Target, a KTSC domain-containing protein from Sphingomonadaceae: MPSSVIRRFDYDERDQRLDIEFVSGNRYSYHQVPARIATALRAATSKGSFFNRRIRDHFAFTRREAD

Starting binder, a 126-residue nanobody: QVQLVESGGGLVQAGGSLRLSCAVSGRIASNRAIGWFRQAPGKEREFVATIAGINNFGLYADSVKGRFTISRDTAKNMVFLQMNSLKIEDTALYYCAVDRSRYGALDTKPEDYKYWGQGTQVTVSS

Co-folded model of the target and the binder:
């Protein structure tokens, strides 16, 4: 996994999908993410650290773009 | 050594149903996705569905959404593809495969999958 520094993210509550773009340009969609996780990410002082602890390896994900 | 054996293929009329099974043997981490791909004569191998190892989330190709359901029995190390409302264009050799990535990755390209079964033929007639 390249850099965990988050450029931006968006949460779709209906689909429980958390879309994250990293500063590397990589974009991922994390699935079945509870709203409380998205709220906690938004509030985190270090979003990269929060991602590594609570999101990375905890939820299924897809790439949003090729390569 | 990892081996995958597909079963459940056959001849079925359009509108019918089939359930494919994929038995995975050997030492493999349970957190890898297992997917189904298919190949019709003269076409490239195409993604059908894949299921996450960590939470059983299923991802489907648009052409099969609402008709196919992927599921996993972790205790038996098996993955299933329930195919309903079959169409003639679903005719293909169906393969199961194990994603080379771990920890929730759900890949849709054949090159992202490491171990492959031999395939089971599904033929849909009118």
């Amino acid at each position: 996994m390249p850099s965990s520094v988050i450029r931006r993210f968006d949460y779709d509550e209906r689909d429980q999908r958390l879309d994250i773009e990293f500063v590397s340009g990589n974009r991922y969609s994390y699935h079945q993410v509870p709203a409380r996780i998205a709220t906690a990410l938004r509030a985190a002082t270090s979003k990269g650290s929060f991602f590594n602890r609570r999101i990375r390896d905890h939820f299924a994900f897809t790439r949003r773009e090729a390569d | 050594q990892v081996q995958l054996v597909e079963s459940g293929g056959g001849l079925v009329q359009a509108g019918g149903s089939l359930r494919l099974s994929c038995a995975v043997s050997g030492r493999i981490a349970s957190n890898r996705a297992i997917g189904w791909f298919r190949q019709a004569p003269g076409k490239e191998r195409e993604f059908v569905a894949t299921i996450a190892g960590i939470n059983n989330f299923g991802l489907y190709a648009d052409s099969v959404k609402g008709r196919f359901t992927i599921s996993r029995d972790t205790a038996k190390n098996m993955v299933f593809l329930q195919m309903n409302s079959l169409k003639i264009e679903d005719t293909a050799l169906y393969y199961c495969a194990v994603d080379r990535s771990r920890y929730g990755a759900l890949d849709t390209k054949p090159e992202d999958y490491k171990y492959w079964g031999q395939g089971t033929q599904v033929t849909v007639s009118s």

The site combined target strand residues His31 and Phe61 to Arg63 with loop residues including Gln32 and Arg56 to Ala60. In the binder's CDR3, Gly104 and Leu106 formed backbone-to-backbone hydrogen bonds with target Phe61, and Ala105 rested against that same residue. CDR2 reached target His31, Gln32 and His58. Numbering here is sequential along each chain and follows no antibody scheme.

All structures and all effects of edits were computed predictions, not measurements. Each variant was built on the best design up to that point, called the parent sequence.

## Variant 1: L59I

Binder Leu59, in CDR2, only grazed target Thr62. The predicted effect of L59I on binding was neutral, and the parent sequence was retained. Isoleucine made the same glancing contact, so moving a branch in this side chain probably changed little for the target.

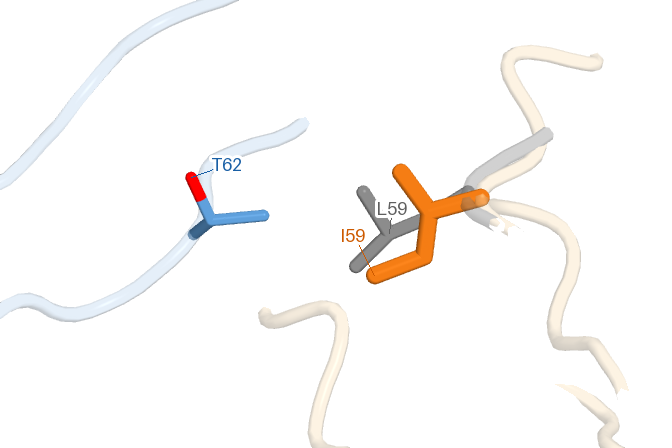
L59I beside target Thr62, with the old side chain in gray, the new one in orange and the target in blue. These views use one predicted model apiece and draw its polar contacts as dashes; the discussion ignores those that don't recur across predictions.

## Variant 2: Y103F+K109P

In CDR3, Tyr103 brushed target Asp57, Phe59 and Phe61, while binder Lys109 had no consistent partner. Y103F+K109P lowered predicted affinity and was discarded. The variant could not be placed reliably on the target. Proline may have distorted the loop, or the tyrosine hydroxyl may have mattered, but the two were not separated.

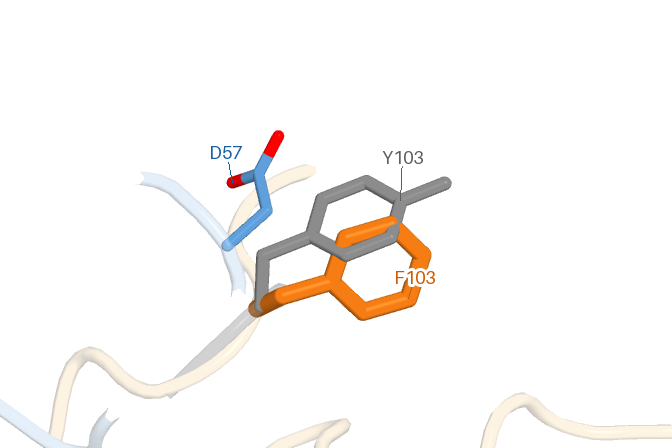
Y103F beside target Asp57.

## Variant 3: F57Y

Binder Phe57, in CDR2, lay against target His31 and Gln32. Had F57Y been made, binding would be expected to stay about the same, and the edit was not kept. Tyrosine preserved the packing and added a hydrogen bond to target His31. Such a bond may only repay the cost of taking polar groups away from water.

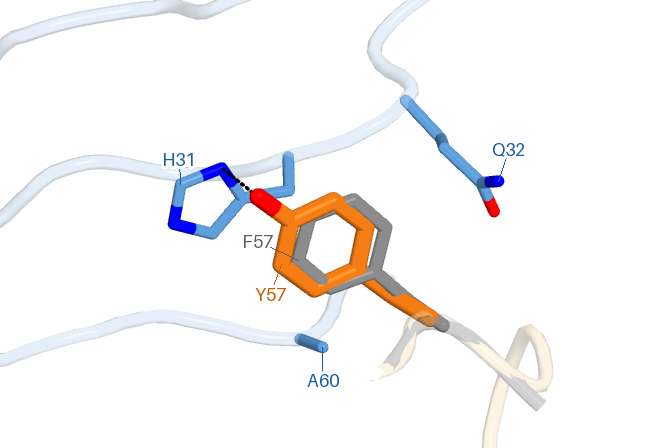
F57Y with target His31, Gln32 and Ala60.

## Variant 4: A52W+L106V

Ala52 in CDR2 scarcely reached target Ala60. Binder Leu106 sat against target Ala60 and Thr62, besides bonding to the Phe61 backbone. A52W+L106V seemed to leave predicted affinity where it was, so neither edit was retained.

Tryptophan packed against target Phe59 and Ala60, while valine kept the backbone bond but lost leucine's packing. Elsewhere, binder Phe57 reached target Ala60, binder Ser101 hydrogen-bonded to target Arg63, and binder Ile54 left target His58. Gains and losses may have cancelled.

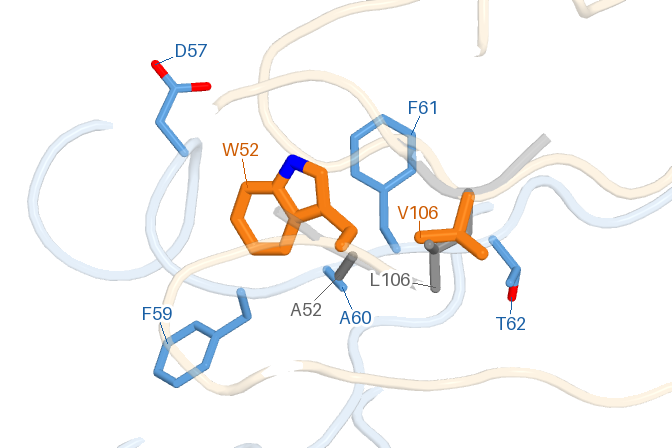
A52W+L106V with target Asp57 and Phe59 to Thr62.

## Variant 5: L106F

This edit put an aromatic ring where binder Leu106 met target Ala60 and Thr62. Its predicted effect on binding was negative, and leucine stayed. No dependable bound structure emerged. A broad, rigid ring plausibly fitted poorly where the two backbones had to lie close together.

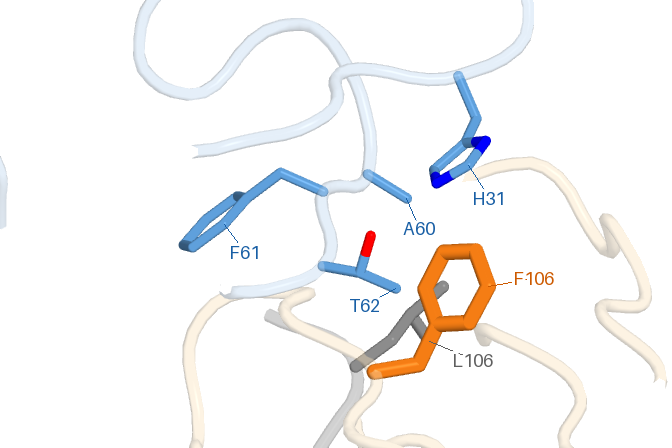
L106F with target His31, Ala60, Phe61 and Thr62.

## Variant 6: K109R

Binder Lys109, which had no lasting target contact, became arginine. K109R kept predicted affinity essentially unchanged and was not adopted. Arginine found no steady partner either, consistent with an edit that conserved charge outside the contact surface.

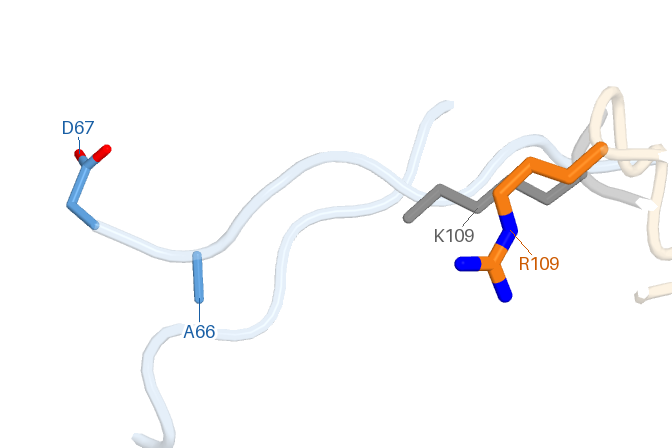
K109R with target Ala66 and Asp67.

## Variant 7: L106P

Binder Leu106 engaged target Ala60 and Thr62 through packing, and target Phe61 through its backbone. With L106P, binding would probably be compromised, according to the prediction, and the edit was dropped. The binder's placement became uncertain. Proline lacks an amide hydrogen and restricts backbone geometry, so it likely disrupted the pairing with target Phe61.

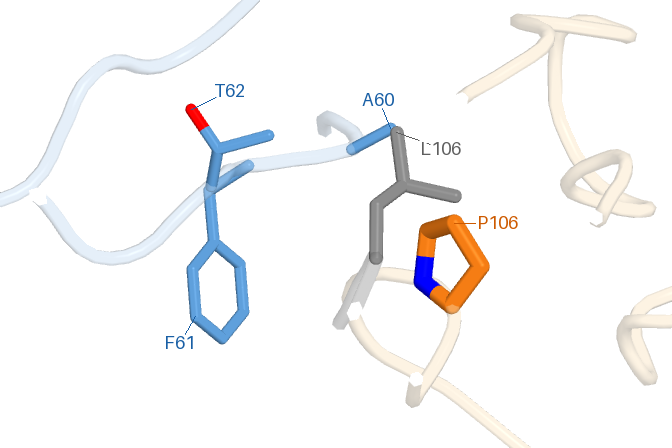
L106P with target Ala60, Phe61 and Thr62.

## Variant 8: I54F

Ile54 in CDR2 leaned on target His58. I54F appeared to leave modelled affinity at the same level, and the parent sequence stood. The ring spread across target Asp57, His58, Phe59 and Ala60. Covering this partly polar loop with a larger hydrophobic group perhaps offered little net reward.

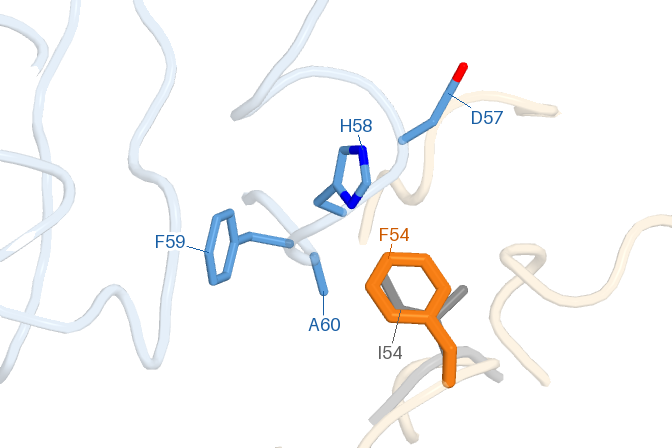
I54F with target Asp57, His58, Phe59 and Ala60.

## Variant 9: Y103L

Binder Tyr103 made only faint contact with target Asp57, Phe59 and Phe61. The computed effect of Y103L on binding was neutral, and it was not carried forward. Leucine settled against target Asp57. Neither ring nor hydroxyl seemed essential, which made K109P the likelier, though unproven, cause of the decline in variant 2.

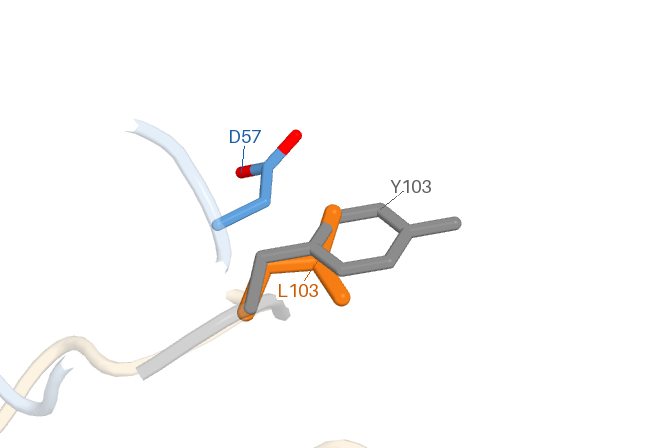
Y103L beside target Asp57.

## Variant 10: L59F+K109G

Binder Leu59 skimmed target Thr62, and binder Lys109 lacked a stable contact. L59F+K109G kept predicted affinity about level, and both edits were set aside. Phenylalanine made fuller contact with target Thr62, glycine remained unengaged, and binder Leu106 gained packing against target Phe61. That packing was perhaps worth little, or was offset by glycine's flexibility.

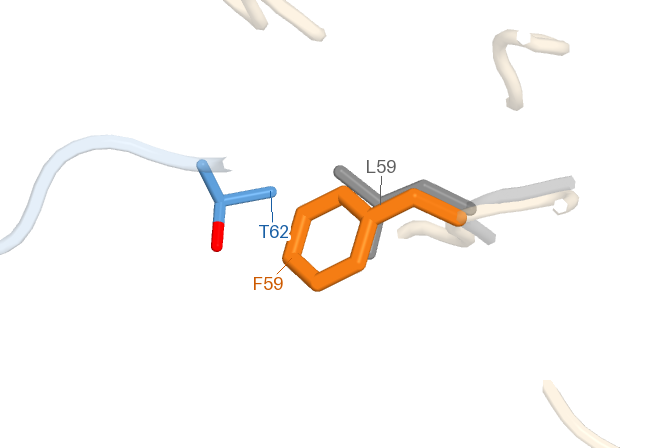
L59F beside target Thr62.

## Variant 11: D112R

Asp112 in CDR3 had no regular contact with the target, and D112R reversed its charge. Had this edit been made, binding would be expected to improve. The variant became the parent sequence.

The new arginine packed against target Arg63 despite their like charges, as flat guanidinium groups sometimes can. Binder Lys109 also gained a salt bridge to target Glu65, binder Ser101 a hydrogen bond to target Arg63, and binder Phe57 contact with target Ala60. The benefit may have come from this wider adjustment.

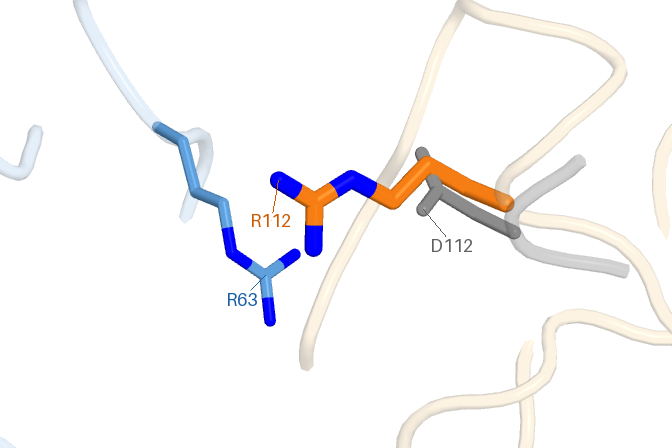
D112R beside target Arg63.

## Variant 12: Y103R+G104D

Binder Tyr103 now rested on target Asp57, and binder Gly104 paired with the backbone of target Phe61. Y103R+G104D seemed to leave predicted affinity lower and was rejected. No trustworthy arrangement of the complex was found. Adding a charged side chain to glycine could have disturbed the backbone pairing, although the arginine might also have contributed.

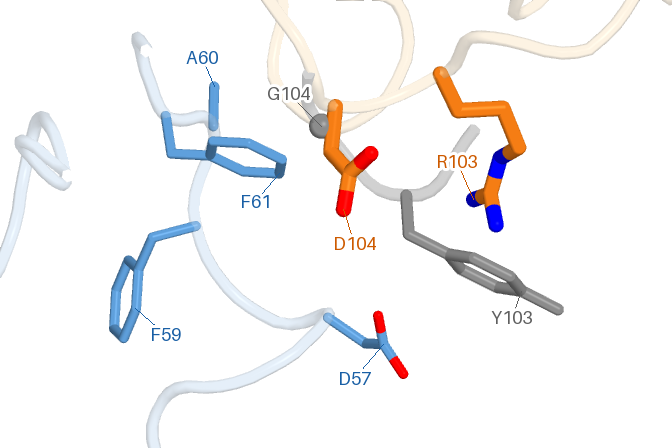
Y103R+G104D with target Asp57, Phe59, Ala60 and Phe61.

## Variant 13: F57I+L106F

Binder Phe57 covered target His31, Gln32 and Ala60, while binder Leu106 held target Ala60 to Thr62. The predicted effect of F57I+L106F on binding was strongly negative, and the pair was discarded. The new contacts could not be assigned with confidence. L106F had already been unfavorable alone, and removing the CDR2 ring may have weakened a second patch.

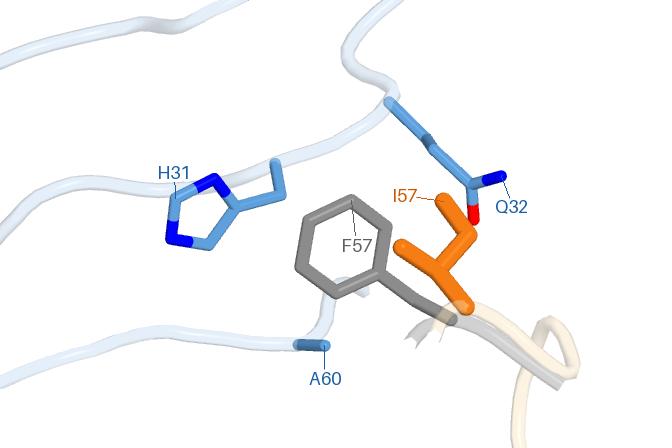
F57I with target His31, Gln32 and Ala60, the variant superimposed on the pose of the parent sequence.

## Variant 14: I54K+F57Y

By this stage binder Ile54 lay against target Phe59, and binder Phe57 against target His31, Gln32 and Ala60. I54K+F57Y raised predicted affinity greatly, and both edits joined D112R in the parent sequence.

Lysine hydrogen-bonded to target His58, and tyrosine packed against target His31 and Gln32. Binder Tyr103 and Leu106 gained contact with target Arg56 and Phe61, respectively. Meanwhile, binder Asn55 and Ser101 lost their hydrogen bonds to target Gln32 and Arg63, and binder Leu59 lost packing against target Thr62. Since F57Y alone had been neutral earlier, a polar residue at position 54 may have suited the target loop better than isoleucine or phenylalanine. I54K was never tested alone, however, so the gain belonged to the pair.

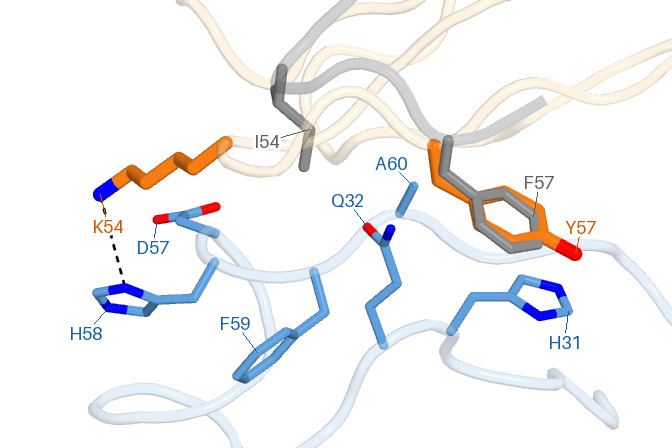
I54K+F57Y with target His31, Gln32 and Asp57 to Ala60.

## Variant 15: L106R+D107S

Binder Leu106 lay across target Ala60, Phe61 and Thr62 with its backbone bond intact, and its neighbor Asp107 formed a salt bridge with target Arg63. With L106R+D107S, binding would be expected to suffer severely, and neither edit was kept. The complex had no reliable predicted geometry. The pair put a charge at a hydrophobic anchor and removed the acidic partner of target Arg63, and either could have been costly.

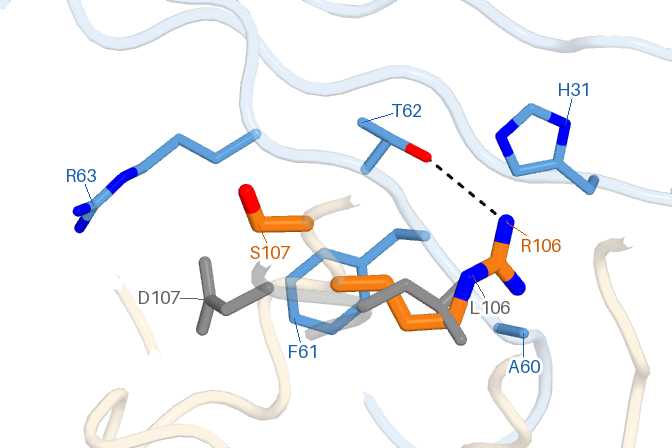
L106R+D107S with target His31 and Ala60 to Arg63.

## Variant 16: Y57W

Binder Tyr57 sat against target His31 and Gln32. Y57W appeared to leave computed affinity lower, so tyrosine remained. Tryptophan touched the same residues, and the contacts did not explain the decline. Its double ring may simply have fitted less well than a single one.

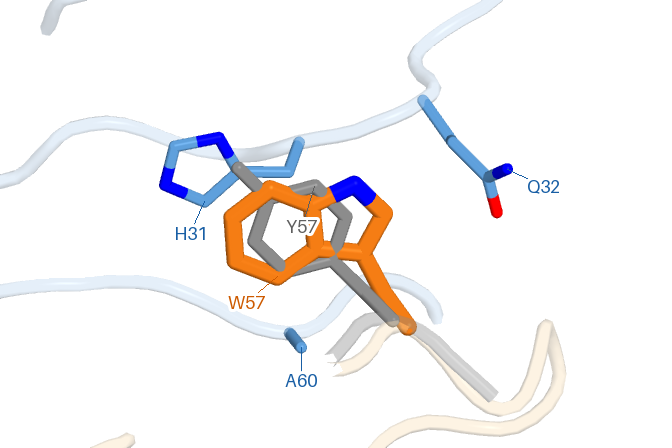
Y57W with target His31, Gln32 and Ala60.

## Variant 17: A29S

Ala29 in CDR1 made no persistent contact with the target. The predicted effect of A29S on binding was positive, and it entered the parent sequence.

Serine had no steady contact either. Nearby, however, binder Asn31 gained a hydrogen bond to the backbone of target Arg56 and packed against target His58, while binder Lys54 formed a backbone-to-backbone bond with that histidine. The effect was probably indirect, perhaps through a change in the shape of CDR1.

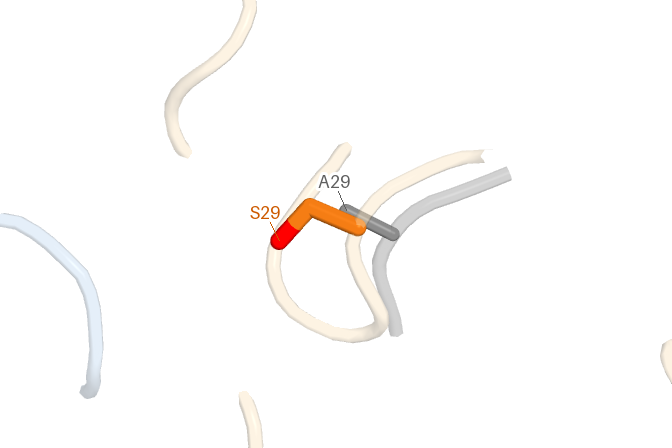
A29S, with no target residue near enough to be drawn.

## Variant 18: N55S+S101Q

Asn55 in CDR2 now packed against target Gln32 and hydrogen-bonded to both its side chain and its backbone. Ser101 in CDR3 lightly touched target Phe61 and Arg63. N55S+S101Q lowered predicted affinity sharply and was discarded.

Serine kept a hydrogen bond to target Gln32 but lost the backbone bond and the packing, and the new glutamine only grazed target Arg63. Binder Tyr57 gained a hydrogen bond to target His31, but binder Asn31 lost its hold on target Arg56, Asp57 and His58. Loosening of both CDR1 and CDR2 plausibly explained the drop, though neither edit was isolated.

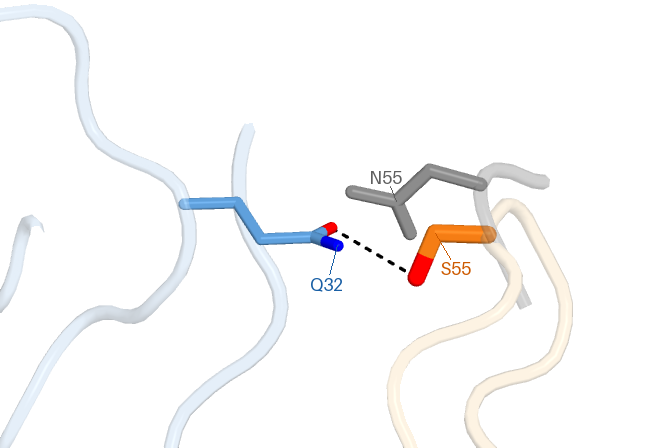
N55S beside target Gln32, with the earlier binder superimposed on the new pose.

## The design and its target

The best design overall was variant 17, carrying A29S+I54K+F57Y+D112R: QVQLVESGGGLVQAGGSLRLSCAVSGRISSNRAIGWFRQAPGKEREFVATIAGKNNYGLYADSVKGRFTISRDTAKNMVFLQMNSLKIEDTALYYCAVDRSRYGALDTKPERYKYWGQGTQVTVSS

It was predicted to bind far better than the starting nanobody, and its interface was modelled with confidence.

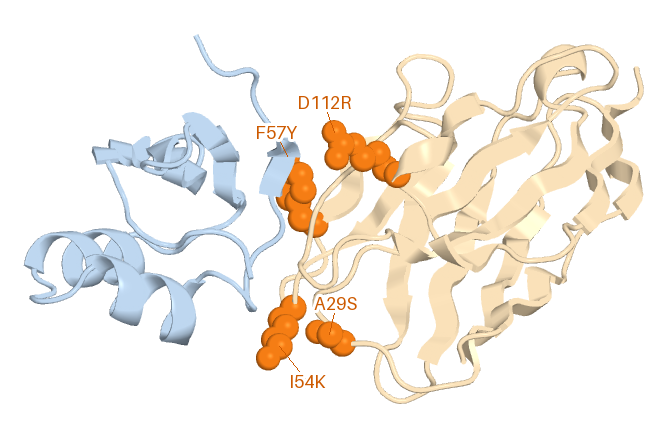
The whole final complex, with the target in pale blue, the binder in pale orange and the side chains changed by A29S+I54K+F57Y+D112R as orange spheres.

The predictions favored a CDR3 that paired its backbone with target Phe61 through Gly104 and Leu106, with Ala105 packed between them. Binder position 106 suited a medium-sized aliphatic side chain: leucine served throughout, and valine was tolerated alongside A52W. Around target Arg63, the favored design combined an acidic Asp107 with Arg112, so a nearby like charge was not necessarily a penalty.

At target His31 and Gln32, the predictions favored a single aromatic ring at binder position 57 and the hydrogen-bonding amide of binder Asn55. Along target Arg56 to His58, they favored polar contacts from binder Asn31 and Lys54, the latter introduced together with Tyr57, with apparent indirect support from Ser29. Binder Tyr103 added packing there, though leucine had been tolerated earlier.

The clearest things to avoid in the binder were phenylalanine or proline at 106 and tryptophan at 57. Paired edits that replaced Gly104, Asp107 or Asn55, or put proline at 109, also fared poorly, with less certain blame. Extra hydrophobic bulk at 52, 54 or 59 added contact without raising predicted affinity in the variants tried.